The starting design is an 80-residue minibinder that lays a strand alongside a strand of its target, GDSL esterase/lipase 7 from Mesangiospermae, while two of its helices cover nearby surfaces.

Target sequence: MPVDSLKHIIDHALYKLGARKMLLVGIGPLGCIPSQLSINNSTGACVERINELVMAFNKRLVPVMLELNSTLPGSFFVYENTYDSFYDIIKNPSKYGFTKNNQACCGNGRFGGAVSCLPLQTPCSDRDRYIFWDSFHPTQAANAVIARKCYSPSSTDCFPISASQLAKL

Starting binder: GDDPWERAIALALERSSEHLARGDDEPSVEAFRIGDANFLVVPIPPPVGIVPIIIELDRDDRYEVRDRVREEVLRLFAES

A model of the two together, with the target as the first chain:
């Protein structure tokens, strides 16, 4: 159903309005966000049954993208495997300059994920070392890393070409 | 980096997280100018999250395109 709606919007609206360079951003590992860890009483590990649902959905996106690419003349599609990009950062935080991979910089309770960041609350002092800003948002630093992983000419997280290659077409 | 496509991806990631957080604020089609480039970000809300579609526009009327796409997104998802 959502996959069919995606096809319709691209084919019926976007392409007809002149869109040619399109990038589809896959869903990240939602079982790893602080709110999900808190809600599911995790001991620190990602909630993998949620991640399994995300992976099952994401698997349906690539065939749809390939079909659209073959049927829409002059279009260029890229799929960003945000799931793998984000999971790599979470599993290898020090590789990317992070020291906190499951704790929100601003928030309360387990993992900072039980209560939303309040307006006057003091956040962590070193937000660039945190993957998560609050119970559900990545930090700007984390999003920048993921964007760079797709933009790099040698990207393995964006298919069939990198975002830098897409930009040049 | 400073390239418009790299910045557009980072922005789209930020916006998809906001939808998950708010729940009630339906994600909306947004139009952006980054450097000399115009972009549209179209969020598709499946049951398990958000799939942003990032589009570079060859047009100067990004807000008119945004509004027309918004109407189509609302039509498709309002009937479910």
């Amino acid at each position: 159903m959502p996959v069919d709606s995606l096809k319709h919007i691209i084919d019926h609206a976007l392409y007809k309005l002149g869109a040619r360079k399109m990038l589809l951003v896959g869903i990240g590992p939602l079982g790893c966000i602080p709110s999900q860890l808190s809600i599911n009483n995790s001991t620190g590990a990602c909630v993998e049954r949620i991640n399994e649902l995300v992976m099952a959905f994401n698997k349906r996106l690539v065939p749809v993208m390939l079909e659209l690419n073959s049927t829409l003349p002059g279009s260029f599609f890229v799929y960003e495997n945000t799931y793998d990009s984000f999971y790599d950062i979470i599993k290898n935080p020090s590789k990317y300059g992070f020291t906190k991979n499951n704790q929100a910089c601003c928030g309360n309770g387990r993992f900072g994920g039980a209560v939303s960041c309040l307006p006057l609350q003091t956040p962590c002092s070193d937000r660039d070392r945190y993957i998560f800003w609050d119970s559900f948002h990545p930090t700007q630093a984390a999003n920048a890393v993921i964007a760079r992983k797709c933009y790099s000419p040698s990207s393995t997280d964006c298919f069939p070409i990198s975002a830098s290659q897409l930009a040049k077409l | 980096g400073d390239d418009p496509w790299e910045r557009a991806i980072a922005l789209a990631l930020e916006r998809s997280s906001e939808h998950l957080a708010r729940g009630d604020d339906e994600p909306s089609v947004e139009a952006f100018r980054i450097g000399d480039a115009n972009f549209l970000v179209v969020p598709i809300p499946p049951p398990v999250g958000i799939v942003p579609i990032i589009i570079e526009l060859d047009r100067d009327d990004r807000y008119e395109v945004r509004d027309r796409v918004r109407e189509e997104v609302l039509r498709l998802f309002a009937e479910s």

Every structure and binding outcome here is computed, and none is measured.

On binder strand 3, P52, I54 and E56 form backbone hydrogen bonds with target V25, L23 and K21. Helix 1 sets W5, I9 and L13 against a largely nonpolar surface that includes target L23, I146 and A147, while helix 2 follows the target from S5 to L17. Each variant is built on, and compared with, the baseline, meaning the best design so far.

Problem: Does V69L/E72Y/F77T damage the interface?

Solution: No, predicted binding holds, and the baseline stays. On helix 2, L69 still meets target L14. Y72 keeps target A13, reaches I9 and hydrogen-bonds to H8, while the short T77 loses target S5. Gains and losses may cancel.

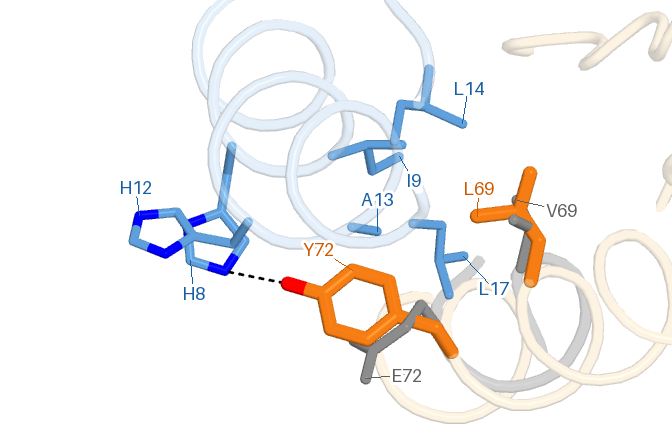
E72Y and V69L near target H8, I9, A13 and L14, with old side chains gray, new ones orange and target residues blue. In every panel, a dashed line is a polar contact in that particular model; the text counts only contacts that most of the models share.

Problem: Does D3L weaken or strengthen the binder's grip?

Solution: Neither, the modelled grip is essentially unchanged, and D3 stays. Leucine in this loop still rests on target Y151 but cannot hydrogen-bond to it, so that bond seems dispensable in this baseline.

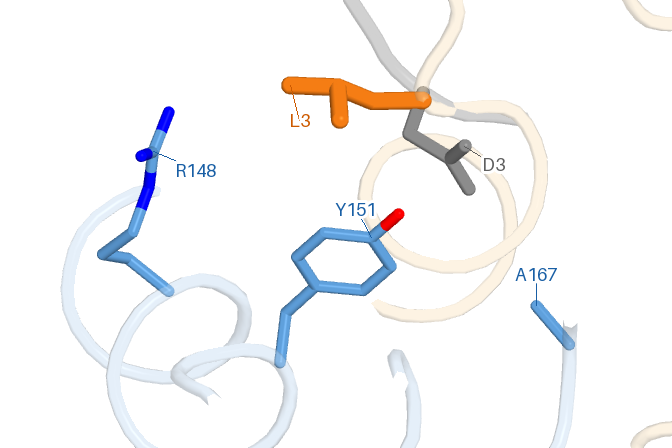
D3L near target R148, Y151 and A167.

Problem: Would P52L/I55D/F77L help or hurt the interaction?

Solution: It is predicted to hurt, and is dropped. On strand 3, L52 loses the backbone bond to target V25, and D55 gives up target L14, A19 and M22. On helix 2, L77 has no lasting contact. Burying a charge among nonpolar residues is costly, which makes I55D a plausible cause, though it is not tested alone.

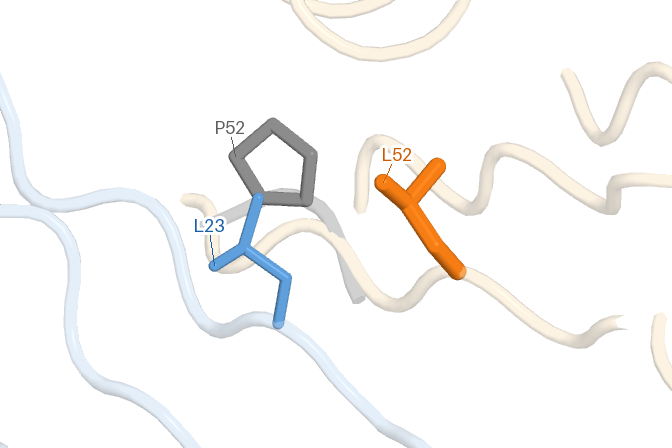
P52L near target L23, with the old binder overlaid on the new pose.

Problem: How would L20Q/P47I/P52Q change engagement with the target?

Solution: Computed engagement is about the same, so the baseline stands. Q20 on helix 1 meets target F136, while loop residue I47 only grazes target P2. Q52 preserves the backbone bond to target V25, so that pairing does not require proline.

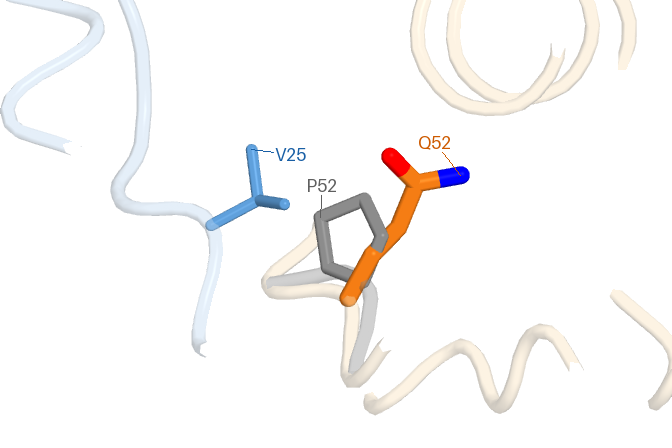
P52Q beside target V25.

Problem: Does L13F harm the interface?

Solution: No, binding is expected to hold, and L13 stays. The ring on helix 1 keeps target N143 and I146 and adds V25, E80, T82 and F86, while binder V51 loses target L61. Touching more of the target does not by itself improve a design.

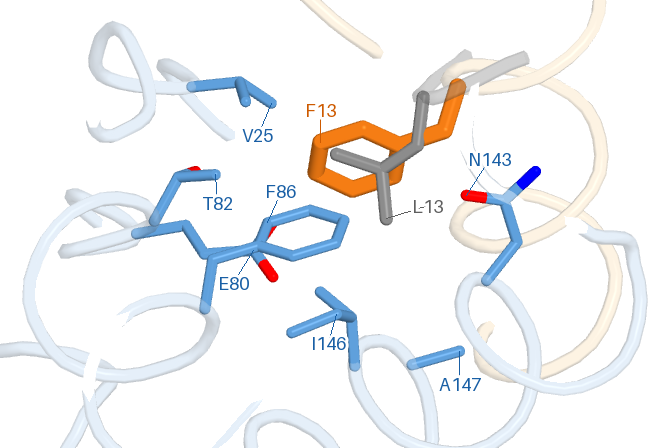
L13F among target V25, E80, T82, F86, N143 and I146.

Problem: Does E6F/V42I/G49I loosen or tighten the grip?

Solution: It loosens the predicted grip greatly, and is discarded. F6 on helix 1 still lies against target A147, R148 and Y151. In the strands, I42 keeps target L14, and I49 presses on target I27 and L30, while binder V51 loses target L61. These contacts hardly explain so large a fall. Removing a negative charge beside target R148, or replacing a flexible glycine, may contribute.

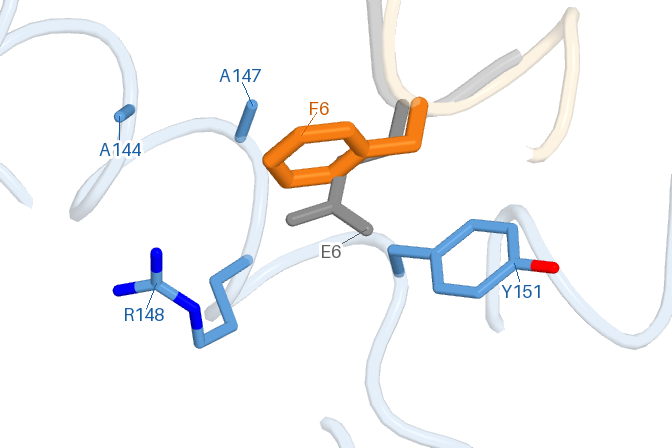
E6F near target A147, R148 and Y151.

Problem: Would I9V help or hurt?

Solution: Neither, really, in the prediction, so the baseline remains. The shorter side chain on helix 1 keeps target A147 but no longer reaches L23 or C150. This site apparently tolerates a little less bulk.

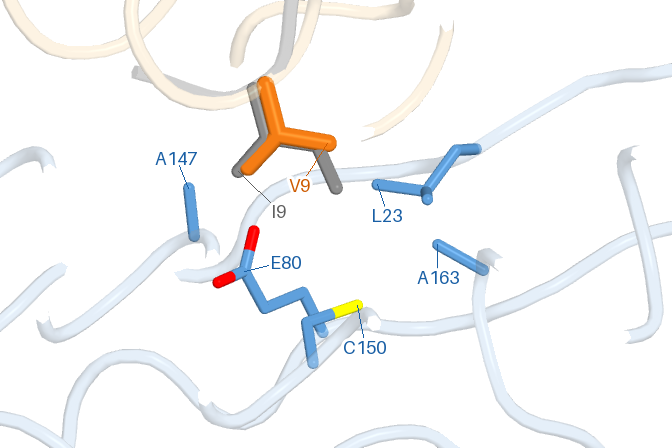
I9V near target L23, A147 and C150.

Problem: What would I9Y/V51M/R59L do to engagement?

Solution: It weakens modelled engagement sharply, and is not kept. Y9 adds target V25 and a hydrogen bond to E80. On strand 3, M51 trades target I27 and F57 for L6, and loop residue L59 loses arginine's hydrogen bond to the backbone of target L17. Tyrosine may crowd the paired strands, but any of these substitutions could be responsible.

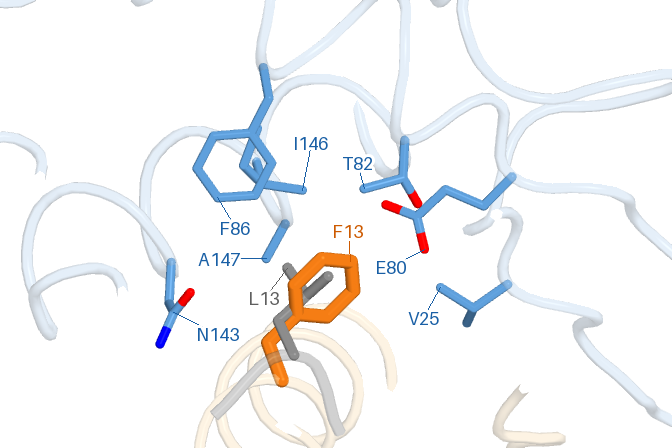
L13F among target V25, E80, T82, F86, N143 and I146.

Correction of order: the I9Y/V51M/R59L variant follows the next one, and both start from the same baseline.

Problem: Does L13F/I50P/V51I damage the interface?

Solution: No, predicted binding holds, with no change of baseline. F13 again spreads toward target T82 and F86. On strand 3, P50 loses a marginal contact, and I51 keeps target F57 but leaves I27 and L61. Since L13F alone is neutral, the strand changes seem to have little net effect.

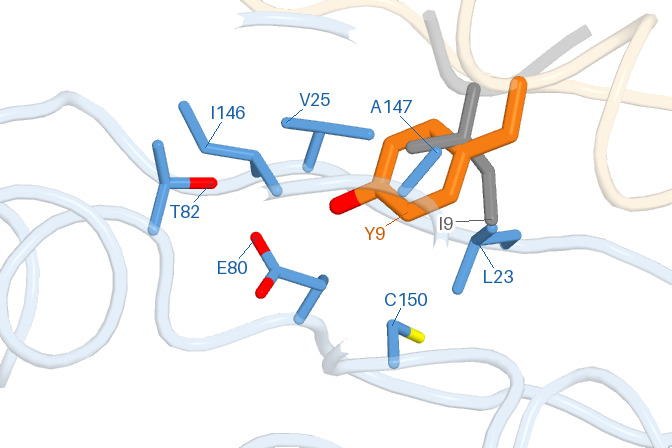
I9Y among target L23, V25, E80, A147 and C150.

Problem: Does A21H weaken or strengthen the grip?

Solution: Neither, the computed grip hardly moves, and A21 stays. Histidine on helix 1 settles against target F136 and H137, which alanine only brushes. Fuller contact with this target loop seems to add little.

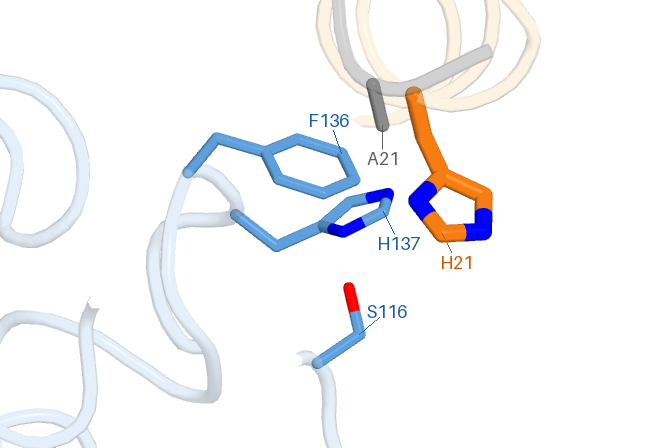
A21H near target F136 and H137.

Problem: Would V73F help or hurt the interaction?

Solution: It is predicted to help, and becomes the baseline. Position 73 on helix 2 meets target I9 both before and after, and binder V69 now reaches that residue too. The larger ring probably fills nonpolar space between the helices that valine leaves open.

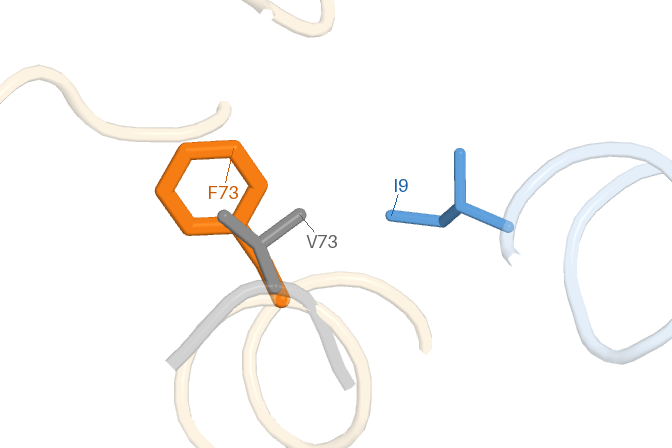
V73F against target I9.

Problem: How would E72D change engagement?

Solution: Modelled engagement is essentially unchanged, so E72 stays. The shorter acid on helix 2 keeps target A13 but loses both its packing and its hydrogen bond with H8, suggesting that this link contributes little.

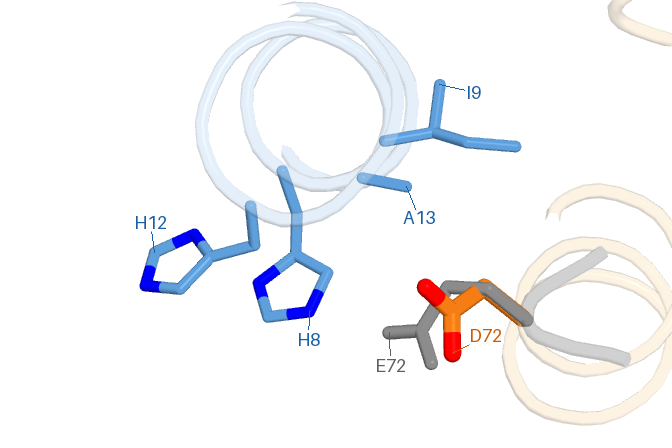
E72D near target H8 and A13.

Problem: Does V51L damage the interface?

Solution: Yes, predicted binding suffers, and the baseline keeps valine. Leucine on strand 3 retains target F57 and L61 but exchanges I27 for L24. Its different branching may fit less well in these surroundings, although the contacts give no clear cause.

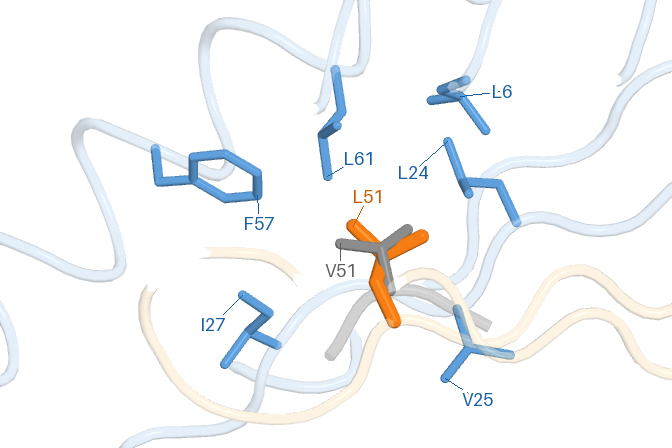
V51L among target L24, I27, F57 and L61.

Problem: Does G1Q/P46M/V51L weaken or strengthen the grip?

Solution: It strengthens the predicted grip, and all three substitutions join V73F in the baseline. Q1 has no lasting contact. On strand 2, M46 keeps target F57 and exchanges P2 for M1 and L6, while L51 now meets target L6 and L61. Elsewhere, binder D2 gains a salt bridge to target R148, and binder E18 a hydrogen bond to target H137. Since V51L alone fares worse, its companions appear to matter. Perhaps flexible methionine lets the nonpolar cluster repack around target L6, but P46M is not isolated.

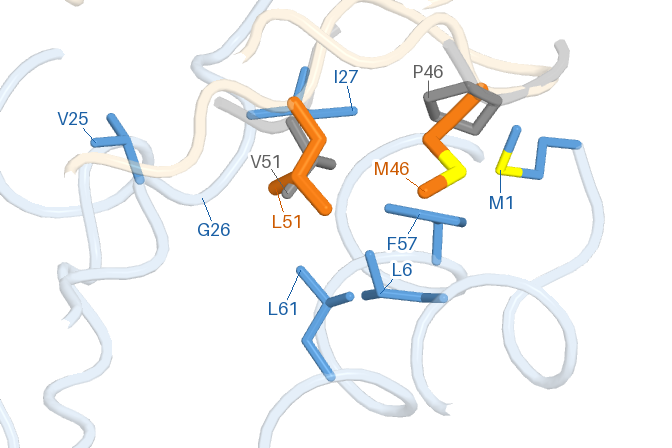
V51L and P46M near target M1, L6, F57 and L61.

Problem: Would F77Y help or hurt?

Solution: Neither, as modelled, and F77 stays. Tyrosine on helix 2 keeps target M1 and loses I9. This end of the helix seems able to accommodate a hydroxyl without profiting from it.

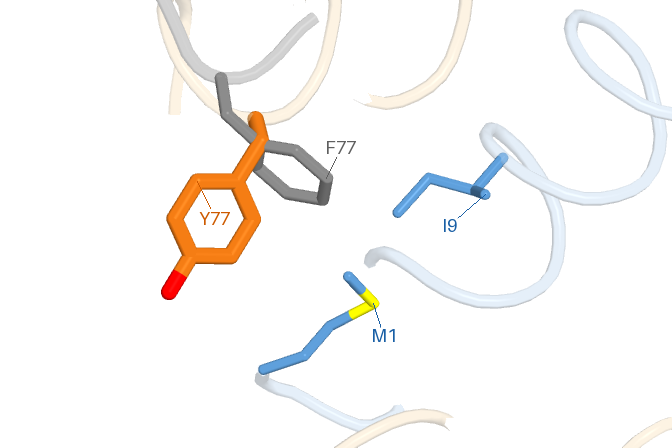
F77Y near target M1 and I9.

Problem: How would S17Q/I44E/E72L alter engagement?

Solution: It weakens computed engagement greatly, and is dropped. Q17 on helix 1 adds target P138 and a hydrogen bond to N143, and L72 keeps target A13. On strand 2, E44 loses target M1. Binder D2, A10 and E18 also lose their links to target R148, N143 and H137. A charge beside the nonpolar cluster or a displaced helix 1 could each explain the fall.

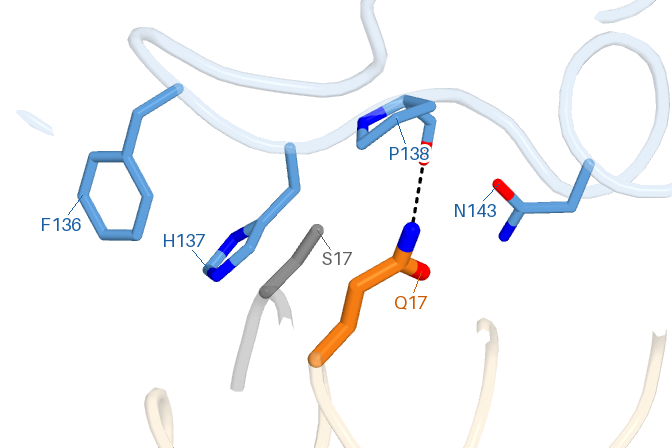
S17Q near target H137, P138 and N143.

Problem: Does D3L harm the interface of the present baseline?

Solution: Yes, binding is expected to suffer, so D3 stays. Leucine again gives up the hydrogen bond to target Y151, but now binder D2, A10 and E18 lose their target contacts as well. Aspartate may help position helix 1 for those interactions, which would explain why a once neutral substitution now carries a cost.

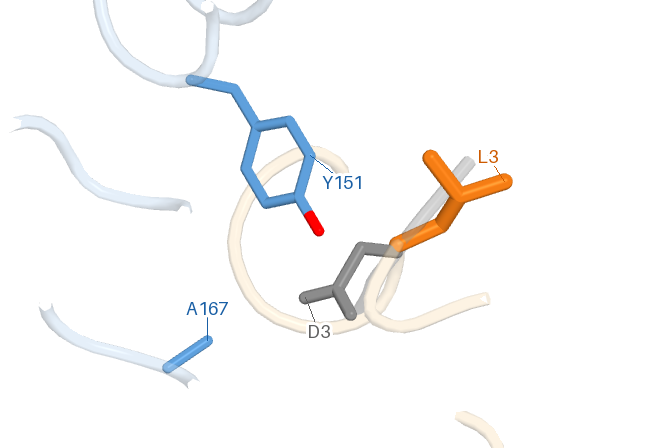
D3L near target Y151 and A167.

Problem: Does E14Q loosen or tighten the grip?

Solution: It loosens the predicted grip, and is not kept. Either side chain on helix 1 only skims the target near N143, yet the contacts of binder D2, A10 and E18 disappear again. The effect seems indirect, perhaps acting through charge or helix placement.

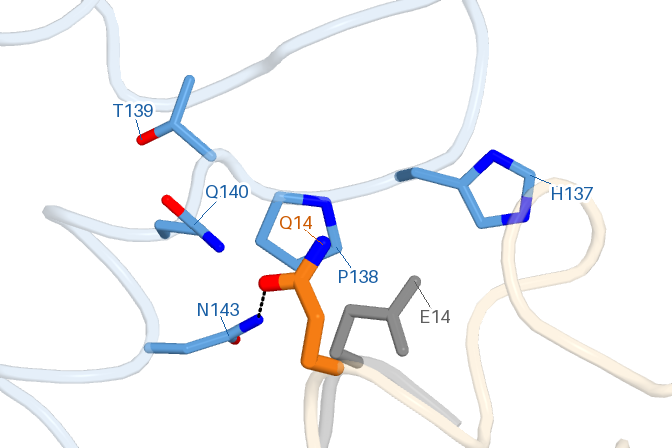
E14Q near target H137, Q140 and N143.

The best design overall carries G1Q/P46M/V51L/V73F. It is predicted to be far better than the start, and its interface is modelled with confidence.

Final binder: QDDPWERAIALALERSSEHLARGDDEPSVEAFRIGDANFLVVPIPMPVGILPIIIELDRDDRYEVRDRVREEFLRLFAES

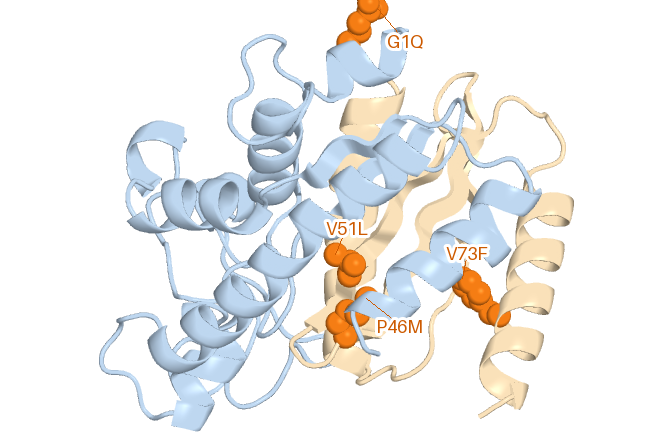
The final complex, with the target pale blue, the binder pale orange and side chains that differ from the start as orange spheres.

What does this target want from a binder? The predictions favor a strand whose backbone at positions 52, 54 and 56 pairs with target V25, L23 and K21, with nonpolar side chains at binder positions 53 to 55. They favor an aromatic ring at binder position 73 against target I9, and nonpolar residues at 44, 46 and 51 facing target M1, L6, F57 and L61, with leucine at 51 favored only in combination. Along helix 1, they favor nonpolar W5, I9 and L13, accompanied by acidic binder residues: D2, D3 and E6 near target R148 and Y151, and E14 and E18 near target N143 and H137.

The predictions argue against removing the charge at binder position 3 or 14 in the final design. Less certainly, because these substitutions come in groups, they disfavor acids at 44 or 55 and large rings at 6 or 9. An added contact or hydrogen bond is no guarantee of improvement, and each substitution needs judging in the design that will carry it.